# Recognition of a lysine-bearing site on HMG-CoA reductase by an antibody Fv

A helical lysine stood out in the site, paired with glutamates from both chains of the starting antibody. The target was hydroxymethylglutaryl-CoA reductase from a Chloroflexota bacterium, possibly just one domain of it. All structures and binding outcomes here were computed, and none came from an assay.

Target: MLLIPPALLSKLYVKGSLNCSPENSEFKLKNVLAPSTIIGFEKVEVDGAPYPLDKVLLSKKNSVRLAASVTPQAPFLLNINEEVKVTLEGLKLSPGFHRIALHLESKEVGEVEIPVEDTVWES

Starting Fv: VH: EVKLHQSGAELVNPGASVKISCKAPGYSFTSSWMEWVKQRPGHGLEWIGEIYPRSGRTNYNEKFKDKATFTADTSSNTAYMQLSSLTSDDSAVYYCAKDPFLYWGQGTTVTVSS VL: DIELTQSPSSMYASLGERVTITCKASQDIINFLNWFQQKPGKSPKTLIYHSDFLFDGVPSRFSGSGSGQDYSLIISSLEFEDMGIYYCLQIFTEPFTFGGGTKLELK

The two are predicted to dock like this:
Amino acid sequence: MLLIPPALLSKLYVKGSLNCSPENSEFKLKNVLAPSTIIGFEKVEVDGAPYPLDKVLLSKKNSVRLAASVTPQAPFLLNINEEVKVTLEGLKLSPGFHRIALHLESKEVGEVEIPVEDTVWES
Amino acid sequence: EVKLHQSGAELVNPGASVKISCKAPGYSFTSSWMEWVKQRPGHGLEWIGEIYPRSGRTNYNEKFKDKATFTADTSSNTAYMQLSSLTSDDSAVYYCAKDPFLYWGQGTTVTVSS
Amino acid sequence: DIELTQSPSSMYASLGERVTITCKASQDIINFLNWFQQKPGKSPKTLIYHSDFLFDGVPSRFSGSGSGQDYSLIISSLEFEDMGIYYCLQIFTEPFTFGGGTKLELK
């Protein structure tokens, strides 16, 4: 975990994309670092508390996957410059600053923690 | 394919300022960082810094923090770098790049007259 | 700051020859190293990213290898259009830094 600087991983987050609707919270990642074959999620944290992986959706142009369904046998490919929308179903975030962390494993680069830090504005 | 188009060559006086532009396709402009690079013979390539166009957030190489200022205009999908207090050491070719250094602009030559 | 040392600084090679250019980082950069080519008066063109991934549209005679501090760019069979200067770049930590370049000339 100490091998990849957090500042580098924070560049994956599409700044300003954290958005709350009445039902869900969502944000976008863009792979600007390295090709990644995601082979599993260890956990997702919201403001330091674990969030259920079976409520985390990964959306690309043509497909939607649960984070809980990502395994070495059924990986989630994210090529360079691809965007993925991450939806946390049932999560309602109050206005203010929030920190979300994705703990996942990439076949190519190993275990990574992707920080997502942003402010939710009143709607 | 991301095509970056930079403004044309500049011939400027010592002590003046110059502003270089870099235009990107709208679909890629706001979702990633724009990098700026200086190239001089004998000094190689140097990273000047970066801007995130959606938020205007910047990171500068310490060497250039008093020389360069980045801005972005999301309505025109154009990033800008202003160089201030020009000296002969600022004569160089300047590049913009995106995603991360995968796509490069054509370069802008700045010549500071003596 | 991470220093990238390229070797050689310049070289001559014949058409069809295998060419190897090296880049040594002053610390482990975990494959966050890119290679690009620059021809005289032209903008850089990306060849390799993340140590060994071929960028779209780049001929398959180009490849990259390495890990840790030691990285290589390989041209399996040199072609006339491969003349130019080759640079490595680390994007592991800020400030991002470049190698000094390797000038490749045909015999």
């Amino acid at each position: 975990m100490l091998l990849i600087p957090p500042a580098l991983l924070s560049k994956l987050y599409v700044k300003g994309s954290l958005n709350c609707s009445p039902e869900n919270s969502e944000f976008k990642l863009k792979n600007v670092l390295a090709p990644s074959t995601i082979i599993g999620f260890e956990k997702v944290e919201v403001d330091g508390a674990p969030y259920p992986l079976d409520k985390v959706l990964l959306s690309k142009k043509n497909s939607v996957r649960l984070a809980a369904s990502v395994t070495p046998q059924a990986p989630f490919l994210l090529n360079i410059n691809e965007e993925v929308k991450v939806t946390l179903e049932g999560l309602k975030l109050s206005p203010g600053f929030h920190r979300i962390a994705l703990h996942l494993e990439s076949k190519e680069v190993g275990e990574v923690e992707i920080p997502v830090e942003d402010t939710v504005w009143e709607s | 394919e991301v095509k970056l188009h930079q403004s044309g060559a500049e011939l400027v006086n010592p002590g003046a300022s110059v502003k270089i532009s870099c235009k990107a396709p709208g679909y890629s402009f706001t979702s990633s960082w724009m990098e700026w690079v200086k190239q001089r013979p004998g000094h190689g390539l140097e990273w000047i810094g970066e801007i995130y166009p959606r938020s205007g957030r910047t990171n500068y190489n310490e060497k250039f923090k008093d020389k360069a200022t980045f801005t972005a205009d999301t309505s025109s999908n154009t990033a800008y770098m202003q160089l201030s207090s020009l000296t002969s050491d600022d004569s160089a070719v300047y590049y913009c790049a995106k995603d991360p250094f995968l796509y490069w602009g054509q370069g802008t030559t700045v010549t500071v007259s003596s | 700051d991470i220093e990238l040392t390229q070797s050689p600084s310049s070289m001559y090679a014949s058409l069809g020859e295998r060419v190897t250019i090296t880049c040594k980082a002053s610390q482990d950069i975990i494959n966050f190293l890119n290679w690009f080519q620059q021809k005289p008066g032209k903008s850089p063109k990306t060849l390799i990213y993340h140590s060994d991934f071929l960028f779209d549209g780049v001929p398959s005679r180009f490849s990259g290898s390495g890990s840790g501090q030691d990285y290589s760019l390989i041209i399996s069979s040199l072609e006339f259009e491969d003349m130019g200067i080759y640079y490595c770049l680390q994007i592991f930590t800020e400030p991002f830094t470049f190698g000094g370049g390797t000038k490749l000339e045909l015999k």

The prefixes H: and L: mark the binder's heavy and light chains, and unprefixed residues belong to the target. Numbering is sequential along each chain. The helical lysine was K11, and its partners were H:E50 and L:E94.

## Step 1: H:D99S and H:L102H

The H:D99S and H:L102H variant looked, by prediction, like a worse binder than the running best, the starting Fv. In CDR-H3, H:D99 had formed a salt bridge with K30 and touched N81, while H:L102 lay against I80. The variant had no reliable pose. Losing the charge or the hydrophobic contact could have been responsible, and both mutations were dropped.

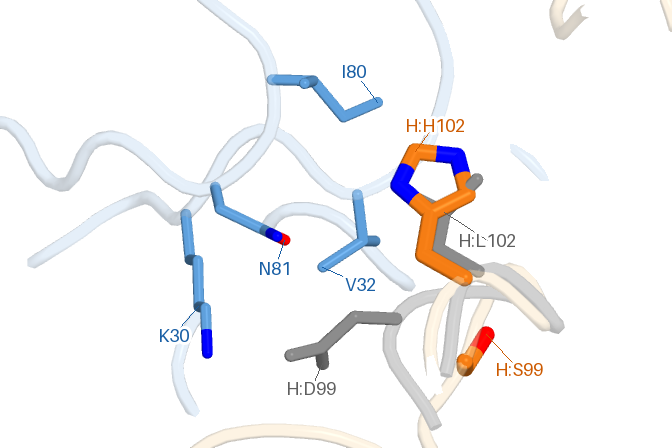
H:D99S and H:L102H, laid onto the earlier pose near K30, V32, I80 and N81, with old side chains gray, new ones orange and target residues blue. Here and below, any dashes link polar atoms that lie close in one sampled model; only those that persist from model to model count as bonds in the text.

## Step 2: H:R57E

For H:R57E, the computed call was better. The CDR-H2 arginine had placed a positive charge close to K15. Glutamate formed a salt bridge there instead, and H:W33 also gained contact with that lysine. Turning repulsion into attraction was the likely benefit, and the mutation was kept.

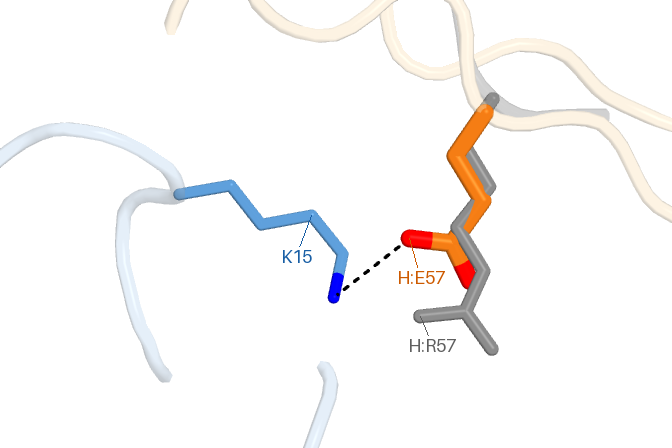
H:R57E beside K15.

## Step 3: H:Y52R and L:F53L

If tested, H:Y52R with L:F53L was expected to come out far behind the running best. H:Y52 had rested against V14 and K15 and hydrogen-bonded to the K15 backbone, while L:F53 in CDR-L2 covered P35. No dependable pose emerged. Arginine may have restored repulsion near K15, but the loss of the light-chain ring could also have mattered. Neither mutation was retained.

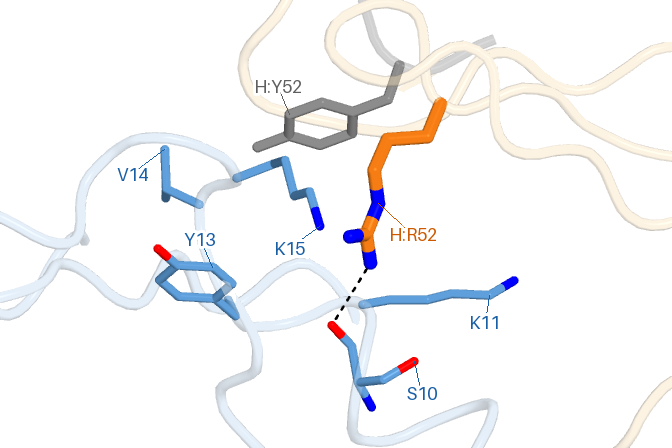
H:Y52R near K11, Y13, V14 and K15.

## Step 4: H:S32L and H:P100L

The H:S32L and H:P100L variant looked like a better binder in the model. In CDR-H1, serine had only grazed K30 and V32, whereas leucine settled against both and V14. In CDR-H3, leucine extended the proline's V32 contact to K11 and L33.

H:D99 and H:L102 also gained V32, and L:Y49 gained A34, although H:S31 lost its hydrogen bond to K30. Fuller burial of nonpolar surface plausibly explained the gain, and both mutations went forward.

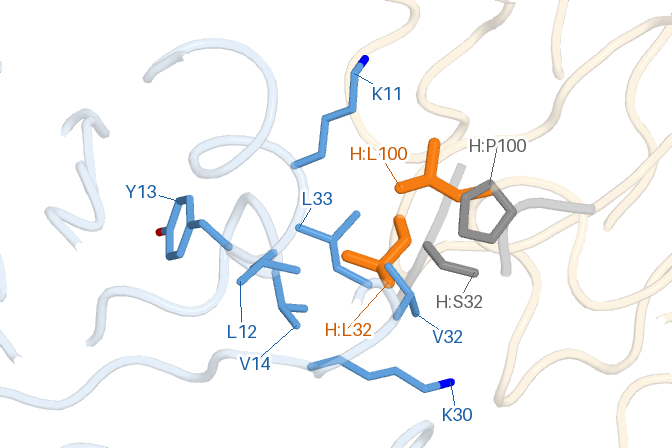
H:S32L and H:P100L among K11, V14, K30, V32 and L33.

## Step 5: H:Y52F and H:E57I

For H:Y52F with H:E57I, the predicted call was worse. Phenylalanine lay against V14 and K15 but lacked the hydroxyl for the backbone hydrogen bond. Isoleucine hardly reached K15 and could not replace the salt bridge. Given step 2, the missing charge was a reasonable suspect. The pair was discarded.

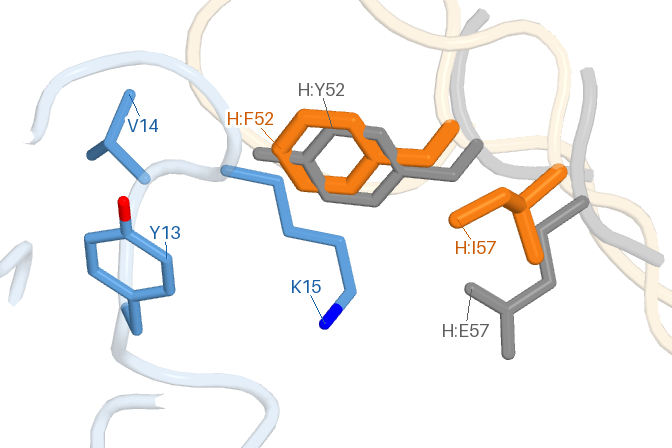
H:Y52F and H:E57I near Y13, V14 and K15.

## Step 6: H:L102I and L:I91G

In a test, H:L102I with L:I91G was predicted to finish behind the running best. Isoleucine kept the leucine's contact with I80 but lost V32. In CDR-L3, L:I91 had brushed L8 and L33, and glycine brushed only L8. Thinner hydrophobic packing or a more flexible loop may have contributed, and both mutations were set aside.

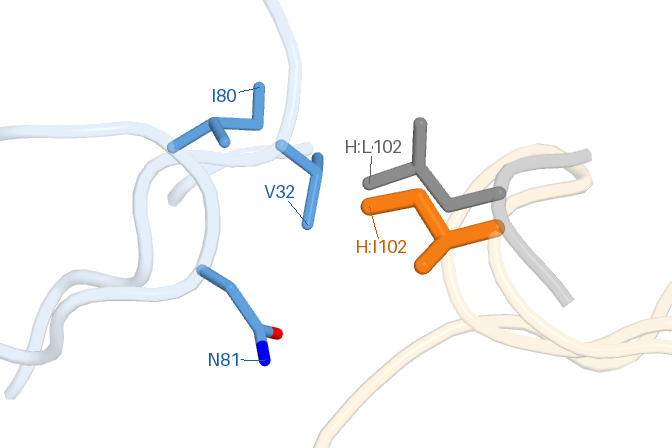
H:L102I near V32, I80 and N81.

## Step 7: H:Y52I and H:L102V

The H:Y52I and H:L102V variant appeared neither better nor worse in predicted binding. Isoleucine still touched K15 but lost the hydrogen bond, and the shorter valine made no stable target contact. H:L32 lost V32, and L:H50 lost V109.

Meanwhile H:S31 gained contact with V14 and hydrogen bonding to the K15 backbone, perhaps compensating. The running best stood.

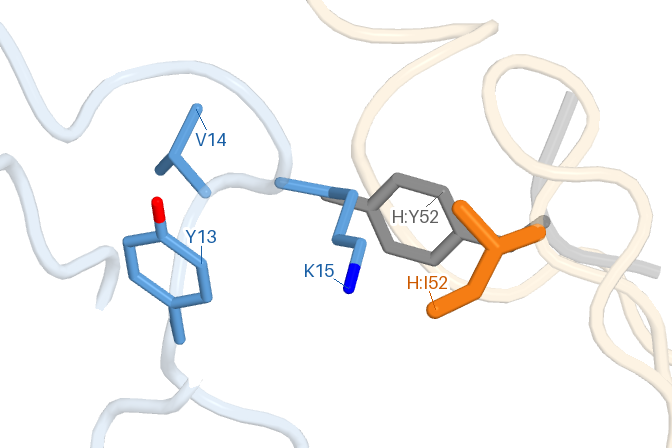
H:Y52I near Y13, V14 and K15.

## Step 8: H:R54G and L:I30L

For H:R54G with L:I30L, the modelled call was better. The CDR-H2 arginine had touched G16 and hydrogen-bonded to the K15 backbone, and glycine kept no lasting contact. In CDR-L1, leucine added L3 to the isoleucine's contacts with L2 and I4.

Less positive charge near K15, a closer fit to the hydrophobic N-terminus, or both may have outweighed the lost bond. Both mutations were adopted.

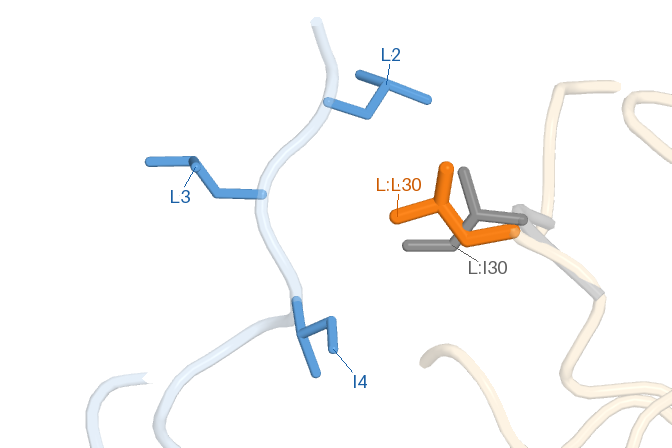
L:I30L beside L2, L3 and I4.

## Step 9: L:F92W

If assayed, L:F92W was expected to trail the running best. The larger CDR-L3 ring kept P5 and added I4, but L:L30 lost its own contact with I4. Tryptophan seemed to compete with its neighbour for the same surface, and phenylalanine stayed.

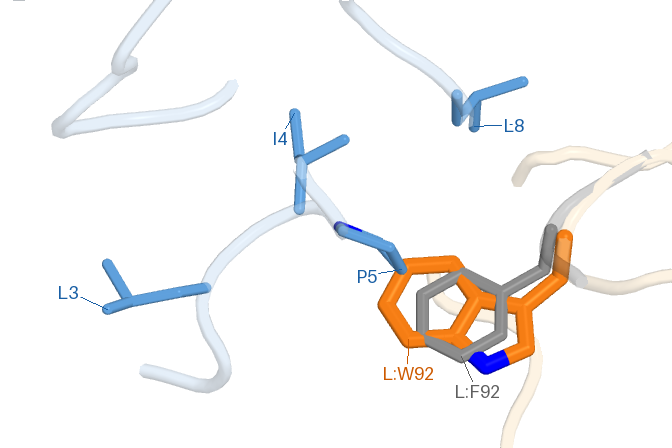
L:F92W near L3, I4, P5 and L8.

## Step 10: H:L32S and L:Y49R

The H:L32S and L:Y49R variant was predicted to be a better binder than the running best. The restored serine gave up V14 and V32 and only skimmed K30. The framework tyrosine had covered A34, P35 and I80, whereas arginine hydrogen-bonded to the V32 backbone.

L:F53 picked up I80, but H:L102 lost V32, L:F32 lost L33, and L:F96 lost K11. Arginine is well suited to bonding with a backbone carbonyl, though the contacts did not fully explain a gain amid these losses. Both mutations were kept, showing that the leucine at H:32 was dispensable in this setting.

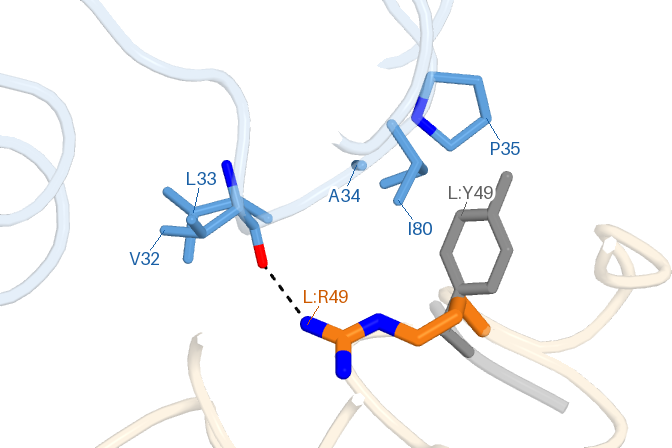
L:Y49R near V32, L33, A34, P35 and I80.

## Step 11: L:L30I and L:H50N

For L:L30I with L:H50N, the computed call was worse. Isoleucine again reached L2 and I4 but missed L3. Asparagine in CDR-L2 preserved the histidine's contact with A34, and L:R49 gained a hydrogen bond to the L33 backbone. The result agreed with step 8 in suggesting a preference for leucine at L:30, although neither step isolated it. Both mutations were dropped.

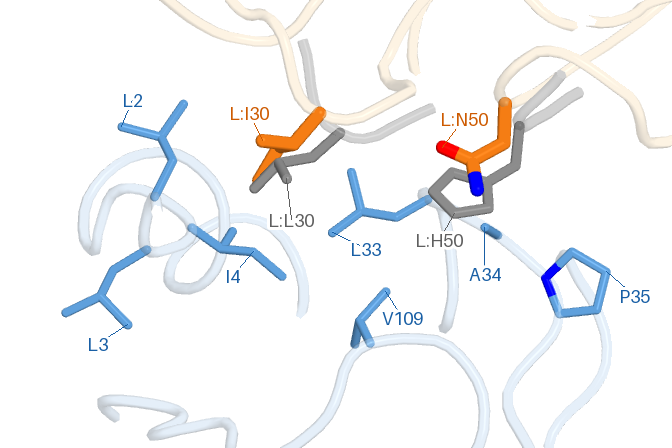
L:L30I and L:H50N, with L2, L3, I4, L33, A34, P35 and V109.

## Step 12: H:Y52F

Were it tested, H:Y52F was expected to come out level with the running best. The ring lay against V14 and K15 without the backbone hydrogen bond. H:S31 regained its bond to K30, H:E57 nestled against K15, and L:F96 recovered K11. The hydroxyl thus seemed expendable, pointing to H:E57I as the likelier cause in step 5, albeit in a different background. Tyrosine was retained.

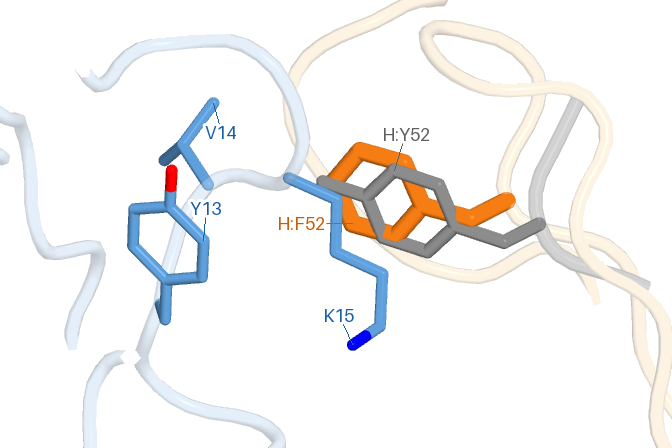
H:Y52F near Y13, V14 and K15.

## Step 13: H:Y52W

The H:Y52W variant looked like neither a better nor a worse binder in the prediction. Tryptophan covered V14 and K15 without the tyrosine's hydrogen bond, and H:W33 lost contact with K11. The position apparently had room for a larger ring but gained nothing from it, so the running best was unchanged.

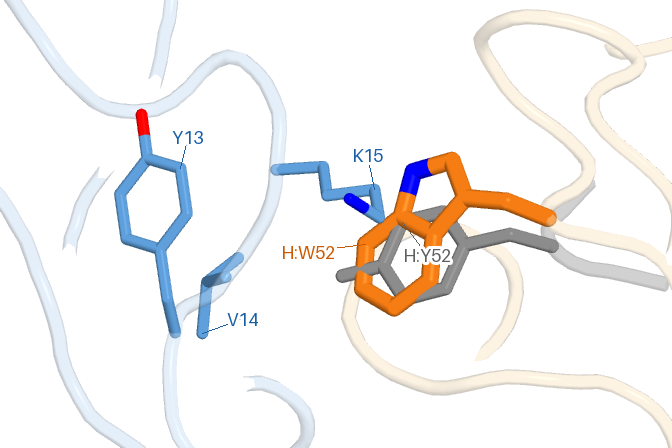
H:Y52W near Y13, V14 and K15.

## Step 14: L:F92S

For L:F92S, the predicted call was worse. Phenylalanine had lain across L2 and P5, whereas serine made only glancing contact with P5 and L8. A small polar group probably left this nonpolar patch uncovered. Taken with step 9, this suggested that the position needed a ring of about phenylalanine's size. The mutation was rejected.

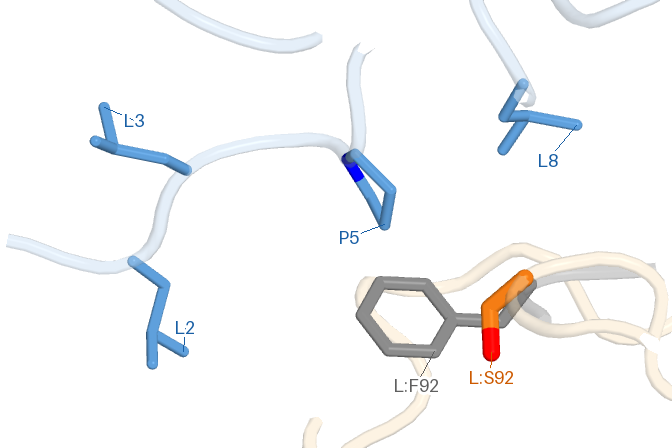
L:F92S near L2, L3, P5 and L8.

## Step 15: H:Y52T and L:F92I

If tested, H:Y52T with L:F92I was expected to fall behind the running best. Threonine touched K15 without the backbone bond, and isoleucine held P5 but lost L2. H:W33 lost K11 and K15, and L:L30 lost L3. The smaller side chains may have loosened both regions, and neither was kept.

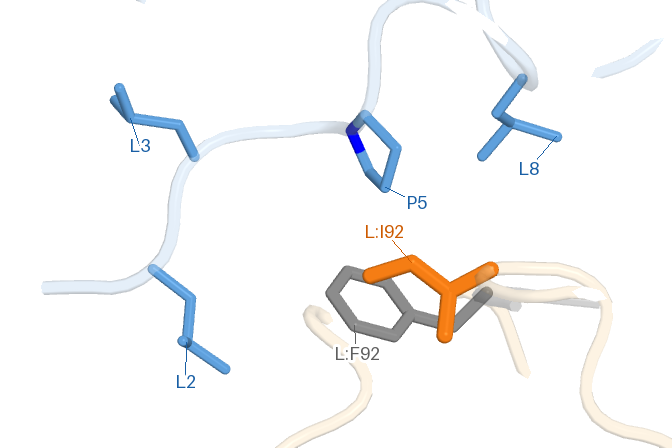
L:F92I near L2, L3, P5 and L8.

## The final design

The best design overall came from step 10 and carried H:R54G, H:R57E, H:P100L, L:I30L and L:Y49R. It was predicted to bind far better than the starting Fv, with a confidently modelled interface.

Final Fv: VH: EVKLHQSGAELVNPGASVKISCKAPGYSFTSSWMEWVKQRPGHGLEWIGEIYPGSGETNYNEKFKDKATFTADTSSNTAYMQLSSLTSDDSAVYYCAKDLFLYWGQGTTVTVSS VL: DIELTQSPSSMYASLGERVTITCKASQDILNFLNWFQQKPGKSPKTLIRHSDFLFDGVPSRFSGSGSGQDYSLIISSLEFEDMGIYYCLQIFTEPFTFGGGTKLELK

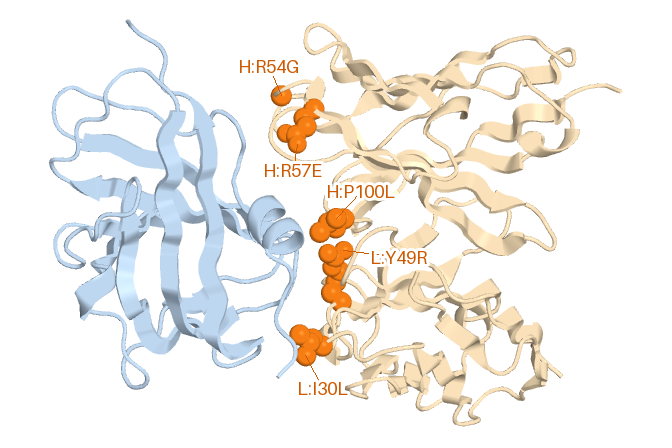
The final complex, with the target pale blue, the binder pale orange and side chains that differ from the start as orange spheres.

## What the target wanted from a binder

The predictions favored acidic partners for the lysines: H:E50 and L:E94 for K11, H:E57 for K15, and H:D99 for K30. Of these, only H:E57 was examined alone. H:W33 lay against K11 and K15, and H:Y103 hydrogen-bonded to N81.

The nonpolar surfaces suited hydrophobic side chains of the right shape. L:L30, L:F32 and L:F92 covered the N-terminal stretch, H:L100 met V32 and L33, and L:F53 met P35 and I80. L:R49 supplied a hydrogen bond to the V32 backbone. H:52 was more forgiving, accepting tyrosine, phenylalanine or tryptophan.

The predictions argued against positive charge beside K15, giving up the salt bridges, and either enlarging or shrinking L:F92.